# Side-chain replacements in a nanobody designed against toxin RelG

Target, the bacterial toxin RelG: MAWTIKYSDTALKELKKLDKGAAREILDYLDKKIAVLDDPTTAGKGLSGKLATLWRYRVRDMRVICHIDKGEVTVLVLRVAHRSKVYDDEKQIADKAAEDVATFQKERQEENEKAEQEAGQQKTDQT

Starting nanobody (VHH), the binder: QVQLQESGGGLVQAGGSLRLSCAASGHTPSLEIMGWFRQAPGKEREFVGAISLSDGRTSYADSVKDRFTISRDNAKNTVYLEMNNLKPEDTAVYYCAASLDRKARVSDEGEYFYWGQGTQVTVSS

Predicted complex (target, then binder):
């Protein structure tokens, strides 16, 4: 079973600001190590305090903060930052993470509804 | 490991047609956009076109508009570039690329996180 890796807008902006090699290492770690696990929580660590619903992975001196949605079999990457910056304001991080998770869940529901509609209306153009 | 593999390149006469394929393999994160770029010898790599994997919308560089068509087969994780009315100036190595950002500026190479190794297209007069 393979997990889908998705990225929030915040995480994408952070990845684009990184050195290309660092961004590649993070992408590869998630694709090669995390996505192939039966349970992504067998690696990394759960966070505590205001971030207690989130999961963290380490890639060199970078931190990758995720929401793991077992129902959608998806790891949603919320933050990618240097370890010295990733926890600067836990309340603000928690609030933004909750917003990003809600956006992800809404978009997944809309995608699932669209896919079901298209499967029911599928036409084959064989000409 | 995500890999993009182009295929379908080759030699074709001017005015002819060719269809390139780009297959995504390995564990694929949720790819949002597939793009095509090309690089002729001695020139900078340039945007050819792109397709959104979520809604199928396409965009094209002006130089290939109306001659090239991008389509997708999501079941095979494959995107196609159909090239018609080919001209010698279309000769290049063609690269497929993928972005994770559905809001990407599709003509900007910096928006693409994964790249294929390229396939040669040569158009003879």
């Amino acid at each position: 079973m393979a997990w889908t890796i998705k990225y929030s807008d915040t995480a994408l902006k952070e990845l684009k600001k990184l050195d290309k090699g660092a961004a590649r290492e993070i992408l590869d770690y998630l694709d090669k190590k995390i996505a192939v696990l039966d349970d992504p929580t067998t690696a990394g660590k759960g966070l505590s305090g205001k971030l207690a619903t989130l999961w963290r992975y380490r890639v060199r001196d970078m931190r990758v903060i995720c929401h793991i949605d077992k129902g959608e079999v998806t790891v949603l990457v919320l933050r990618v930052a240097h370890r010295s910056k990733v926890y600067d304001d836990e309340k603000q991080i928690a609030d933004k993470a909750a917003e990003d998770v809600a956006t992800f869940q809404k978009e997944r529901q809309e995608e699932n509804e669209k896919a079901e509609q298209e499967a029911g209306q599928q036409k084959t153009d064989q000409t | 490991q995500v890999q993009l593999q182009e295929s379908g390149g080759g030699l074709v006469q001017a005015g002819g047609s060719l269809r390139l394929s780009c297959a995504a393999s390995g564990h694929t994160p949720s790819l949002e956009i597939m793009g095509w770029f090309r690089q002729a010898p001695g020139k900078e790599r340039e945007f050819v076109g792109a397709i959104s994997l979520s809604d199928g919308r396409t965009s094209y560089a002006d130089s290939v508009k109306d001659r090239f068509t991008i389509s997708r087969d999501n079941a095979k994780n494959t995107v196609y570039l159909e090239m018609n009315n080919l001209k010698p100036e279309d000769t290049a190595v063609y690269y497929c690329a993928a972005s994770l950002d559905r809001k990407a500026r599709v003509s900007d190479e910096g928006e693409y996180f994964y790249w294929g190794q390229g396939t040669q297209v040569t158009v003879s007069s």

The site comprised an N-terminal target strand (Thr4 to Tyr7) and neighboring helices bearing hydrophobic residues (Leu12, Leu15, Leu27) and charged ones (Asp9, Lys16, Arg24, Asp31). Binder CDR1 lay along the strand, and CDR3 reached across the helices. Both chains are numbered sequentially, without an antibody scheme.

All structures and binding effects were computed, not measured. Each variant was compared with its parent, the best design up to that point.

## CDR3 at the target helices

L100M + D101G + G110T was predicted to be beneficial and became the parent. Binder Met100 kept the leucine's contact with target Tyr7 and also reached Leu12. Gly101 gave up a salt bridge to target Lys16 and most packing, but removed a negative charge near Asp9. Binder Thr110 grazed target Lys16, whereas the glycine had grazed Lys20. Better hydrophobic packing and reduced repulsion may both have helped, but no replacement was isolated.

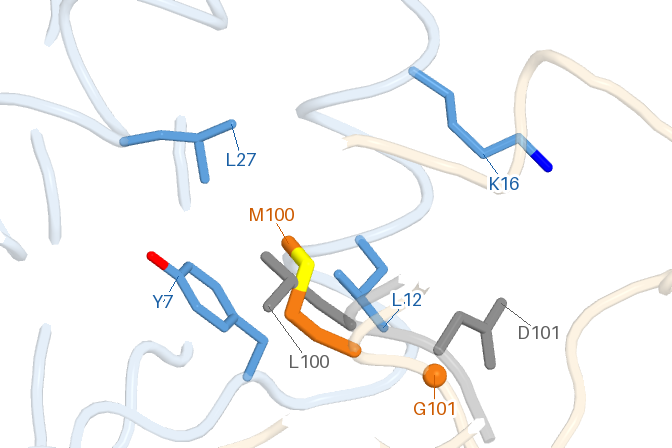
L100M + D101G near target Tyr7, Leu12 and Lys16, with old side chains gray, new ones orange and target residues blue. These views use one predicted model apiece and draw its polar contacts as dashes; some don't hold up in repeat predictions, and the text doesn't count them.

Y114N gave a poorer predicted binder. Binder Tyr114 had hydrogen-bonded to target Asp31, whereas the shorter asparagine only brushed Arg24. The pose shifted, bringing binder Gln1 and His27 into new hydrogen bonds that evidently did not compensate.

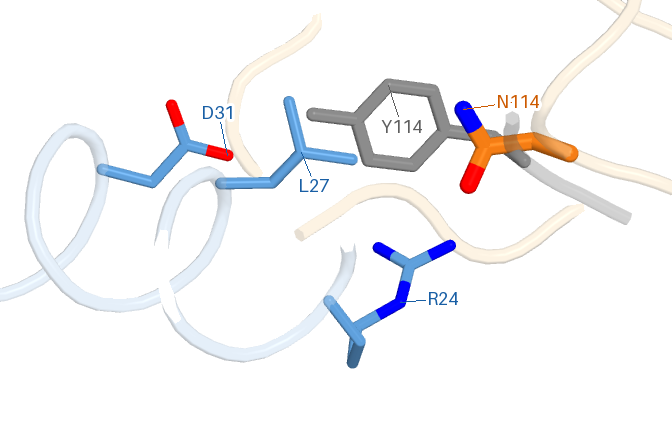
Y114N beside target Arg24, Leu27 and Asp31.

The calculation strongly disfavored M100E. Binder Met100 had rested against target Tyr7 and Leu12, and no reliable pose emerged with glutamate. Burying a carboxylate on this hydrophobic surface was probably costly.

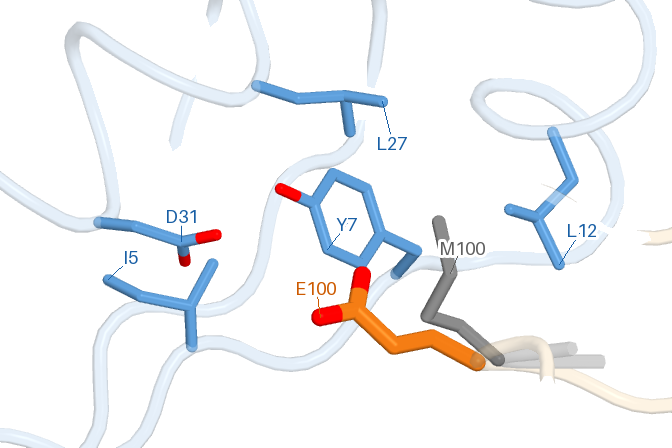
M100E overlaid on the parent pose, near target Tyr7, Leu12 and Leu27.

## CDR1 at the target strand

S30L was predicted to be highly deleterious. Binder Ser30 had packed against target Lys6, and the leucine variant could not be placed with confidence. A bulky side chain may not fit so close to the strand.

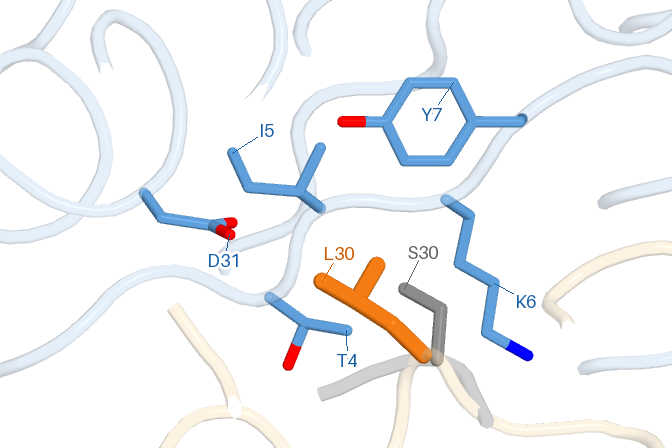
S30L overlaid on the parent pose, near target Ile5 and Lys6.

## The aromatic residues of CDR3

Y114A yielded a much poorer predicted binder. Alanine lacked both the ring of binder Tyr114 and the hydroxyl that had bonded to target Asp31, and the binding mode became uncertain.

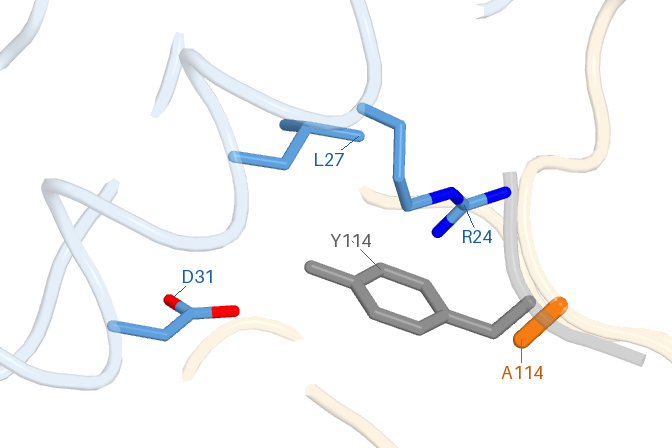
Y114A near target Arg24, Leu27 and Asp31.

Y114F was strongly disfavored by the calculation. Binder Phe114 packed against target Arg24 and Leu27 but could not hydrogen-bond to Asp31, which gained a bond from binder Ser30 as nearby contacts rearranged. Since only the hydroxyl was removed, the ring alone appeared insufficient.

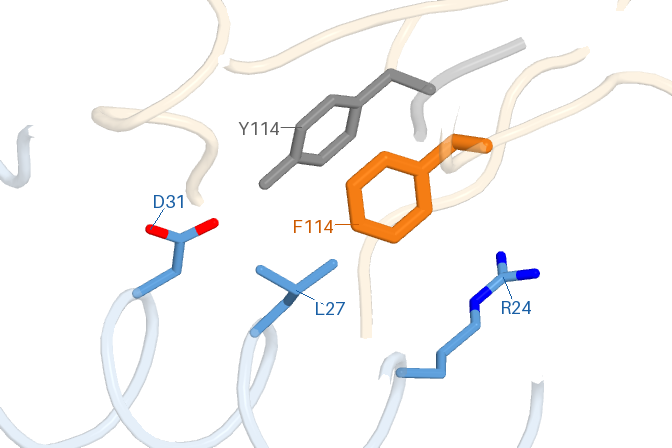
Y114F with target Arg24, Leu27 and Asp31.

F113L was predicted to be deleterious. Binder Phe113 had spanned target Leu15 and Leu27, with its backbone hydrogen-bonded to Arg24. Leucine retained only the Leu15 contact, although binder Tyr114 now met target Leu27. The smaller side chain probably filled this hydrophobic patch less completely.

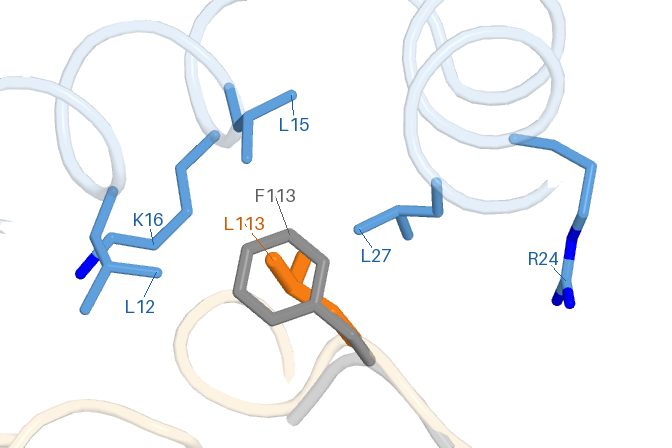
F113L among target Leu15, Arg24 and Leu27.

With F113G, predicted binding was far poorer, and no dependable pose was found. Glycine left nothing to cover target Leu15 and Leu27 and may also have loosened the loop. The penalty thus grew as the side chain shrank.

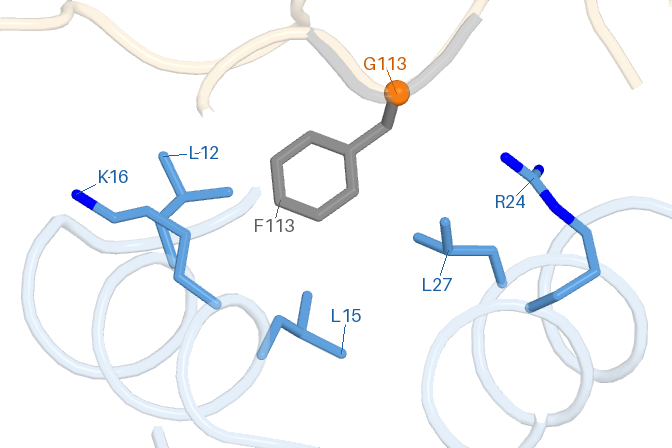
F113G overlaid on the parent pose, near target Leu15 and Leu27.

## CDR2, CDR1 and the surrounding interface

S54Y was favored by the calculation and was carried forward. Binder Ser54 in CDR2 had made no stable contact, while the tyrosine lightly touched Glu110 and Lys114 on a distal target helix. Binder Glu32 also gained a salt bridge to target Lys6, although binder Pro29 lost its packing against target Ile5. The benefit may therefore have been partly indirect.

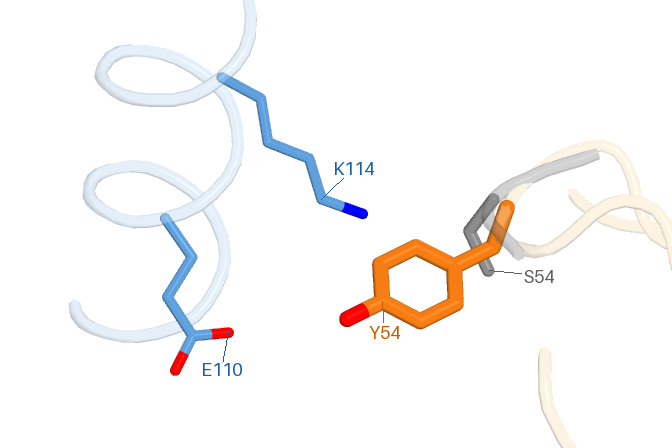
S54Y near target Glu110 and Lys114.

P29N was predicted to be neutral and was not retained. Binder Pro29 had only skimmed target Ile5 and Asp31. Asparagine packed against and hydrogen-bonded to target Thr4, and its backbone bonded to Lys6. However, binder Ser30 lost its Lys6 contact and its backbone hydrogen bond with target Ile5, suggesting an even exchange of strand contacts.

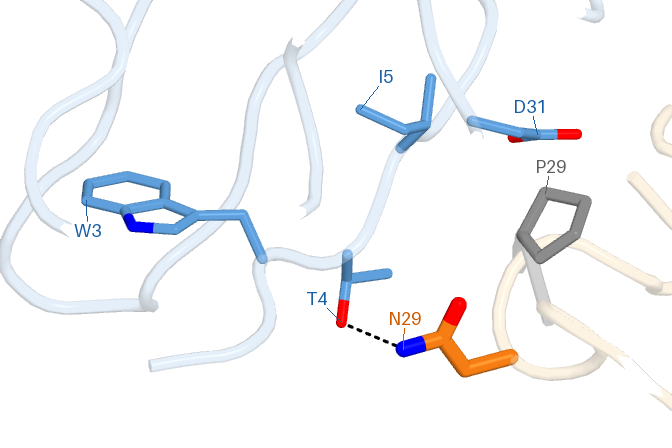
P29N alongside target Thr4, Ile5 and Asp31.

S30Q + Y54D + F113K was a far poorer predicted binder, without a credible pose. The variant enlarged binder Ser30 beside the target strand, put an acid near target Glu110, and substituted a charge for the ring covering target Leu15 and Leu27. Any of these could have contributed.

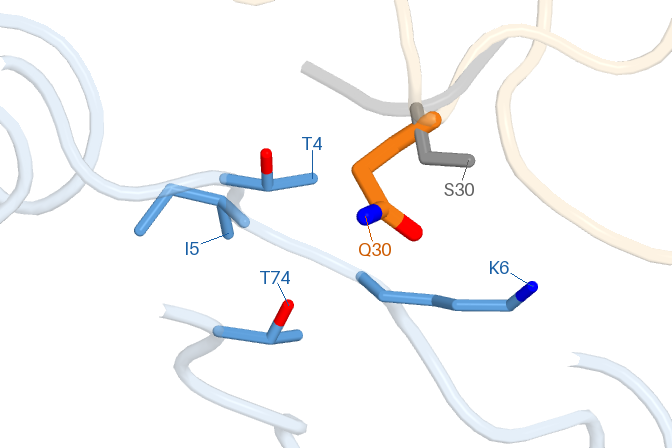
S30Q overlaid on the parent pose, near target Thr4, Ile5 and Lys6.

## CDR3 and CDR1 around the charged target residues

The predicted effect of Y114L was severely deleterious. Binder Leu114 made only marginal contact with target Leu27 and offered Asp31 no hydrogen bond. Binder Phe113 also lost its backbone bond to target Arg24, so the disturbance appeared to spread along the loop.

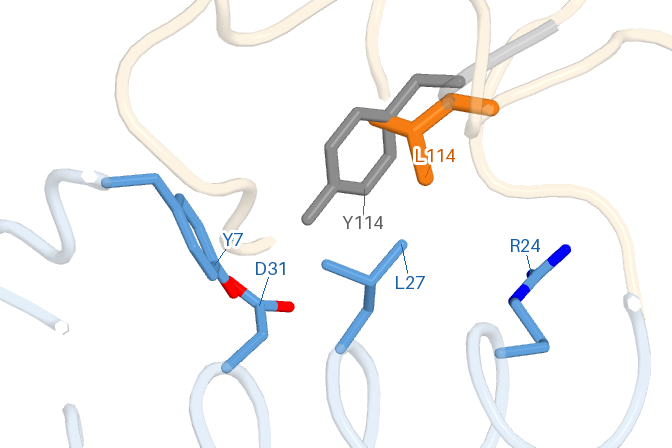
Y114L near target Arg24, Leu27 and Asp31.

The calculation heavily disfavored Y114R. In place of the tyrosine's hydrogen bond, binder Arg114 formed salt bridges with target Asp28 and Asp31 and packed against Leu27. It also brought positive charge close to target Arg24, and binder Ser30 lost its backbone bond to target Ile5. These costs may have outweighed the new ion pairs.

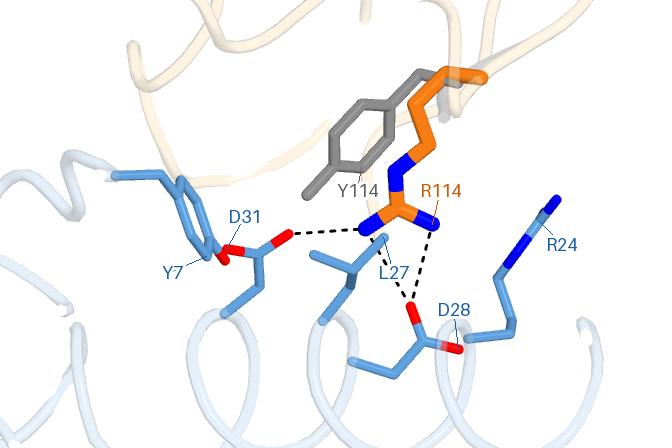
Y114R among target Arg24, Asp28 and Asp31.

T110S made essentially no predicted difference, and the parent was kept. Either side chain at binder position 110 only grazed target Lys16, so the threonine methyl group seemed to contribute little.

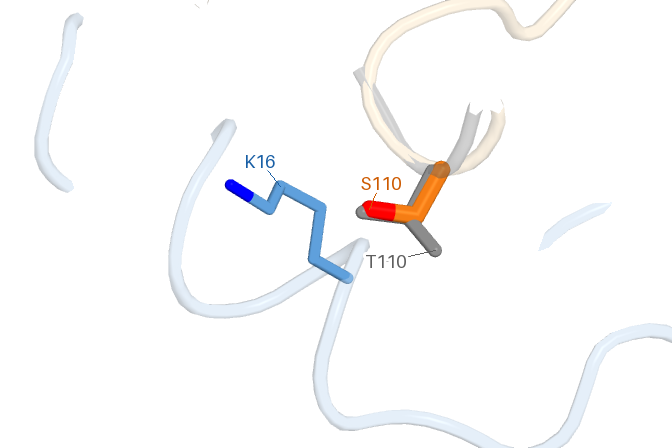
T110S beside target Lys16.

E32P + E111P + Y114L was predicted to be highly deleterious, and its pose was unresolved. The prolines removed the salt bridges from binder Glu32 to target Lys6 and from binder Glu111 to target Lys16, while leucine removed the bond to target Asp31. Y114L alone had already been strongly disfavored, so the cost of the prolines remained unknown.

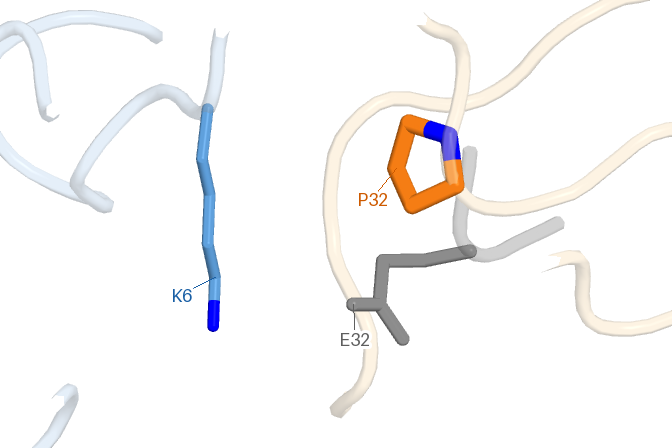
E32P near target Lys6.

T28P produced a better predicted binder and was adopted. Neither threonine nor proline at this CDR1 position touched the target consistently. Binder Pro29 regained packing against target Ile5, while binder Gln1 stopped packing against target Lys32. Proline may have stiffened the loop in a suitable shape, but the contacts did not establish a cause.

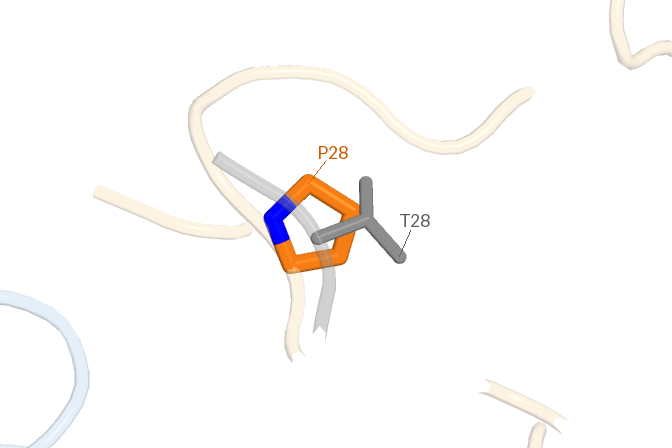
T28P, with no target residue near enough to be drawn.

## The interface as a whole

The best design carried T28P + S54Y + L100M + D101G + G110T. It was a much better predicted binder than the starting nanobody, with a confidently modelled interface.

Final sequence: QVQLQESGGGLVQAGGSLRLSCAASGHPPSLEIMGWFRQAPGKEREFVGAISLYDGRTSYADSVKDRFTISRDNAKNTVYLEMNNLKPEDTAVYYCAASMGRKARVSDETEYFYWGQGTQVTVSS

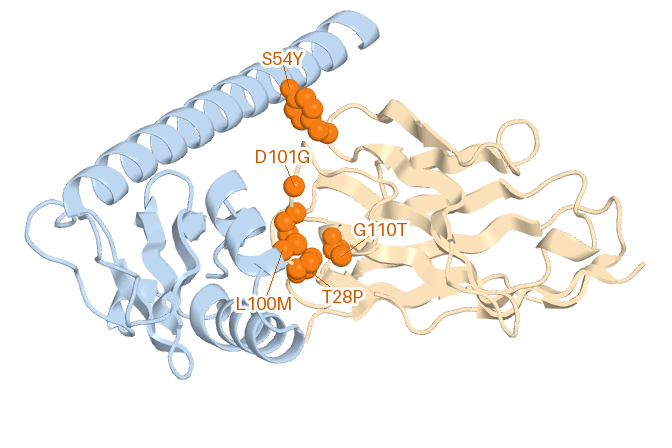
The final complex, with the target pale blue, the binder pale orange and side chains that differ from the start as orange spheres.

The predictions favored a hydrophobic center on the binder: a large aromatic residue at 113 over target Leu15 and Leu27, and methionine at 100 against target Tyr7 and Leu12. Binder position 114 called for tyrosine, whose hydroxyl reached target Asp31, and no substitute tested matched it. Position 30 favored the small serine, with its backbone paired to target Ile5.

Salt bridges surrounded this center, linking binder Glu32, Arg102, Lys103 and Glu111 to target Lys6, Glu111, Asp9 and Lys16, respectively, although none was tested alone. At the binder's periphery, the calculation favored Tyr54 and Pro28, accepted Gly101 in combination, and tolerated alternatives at 29 and 110.

The predictions argued against an acid at binder position 100, added bulk at 30, a smaller side chain at 113 and loss of the tyrosine at 114, even in exchange for new salt bridges.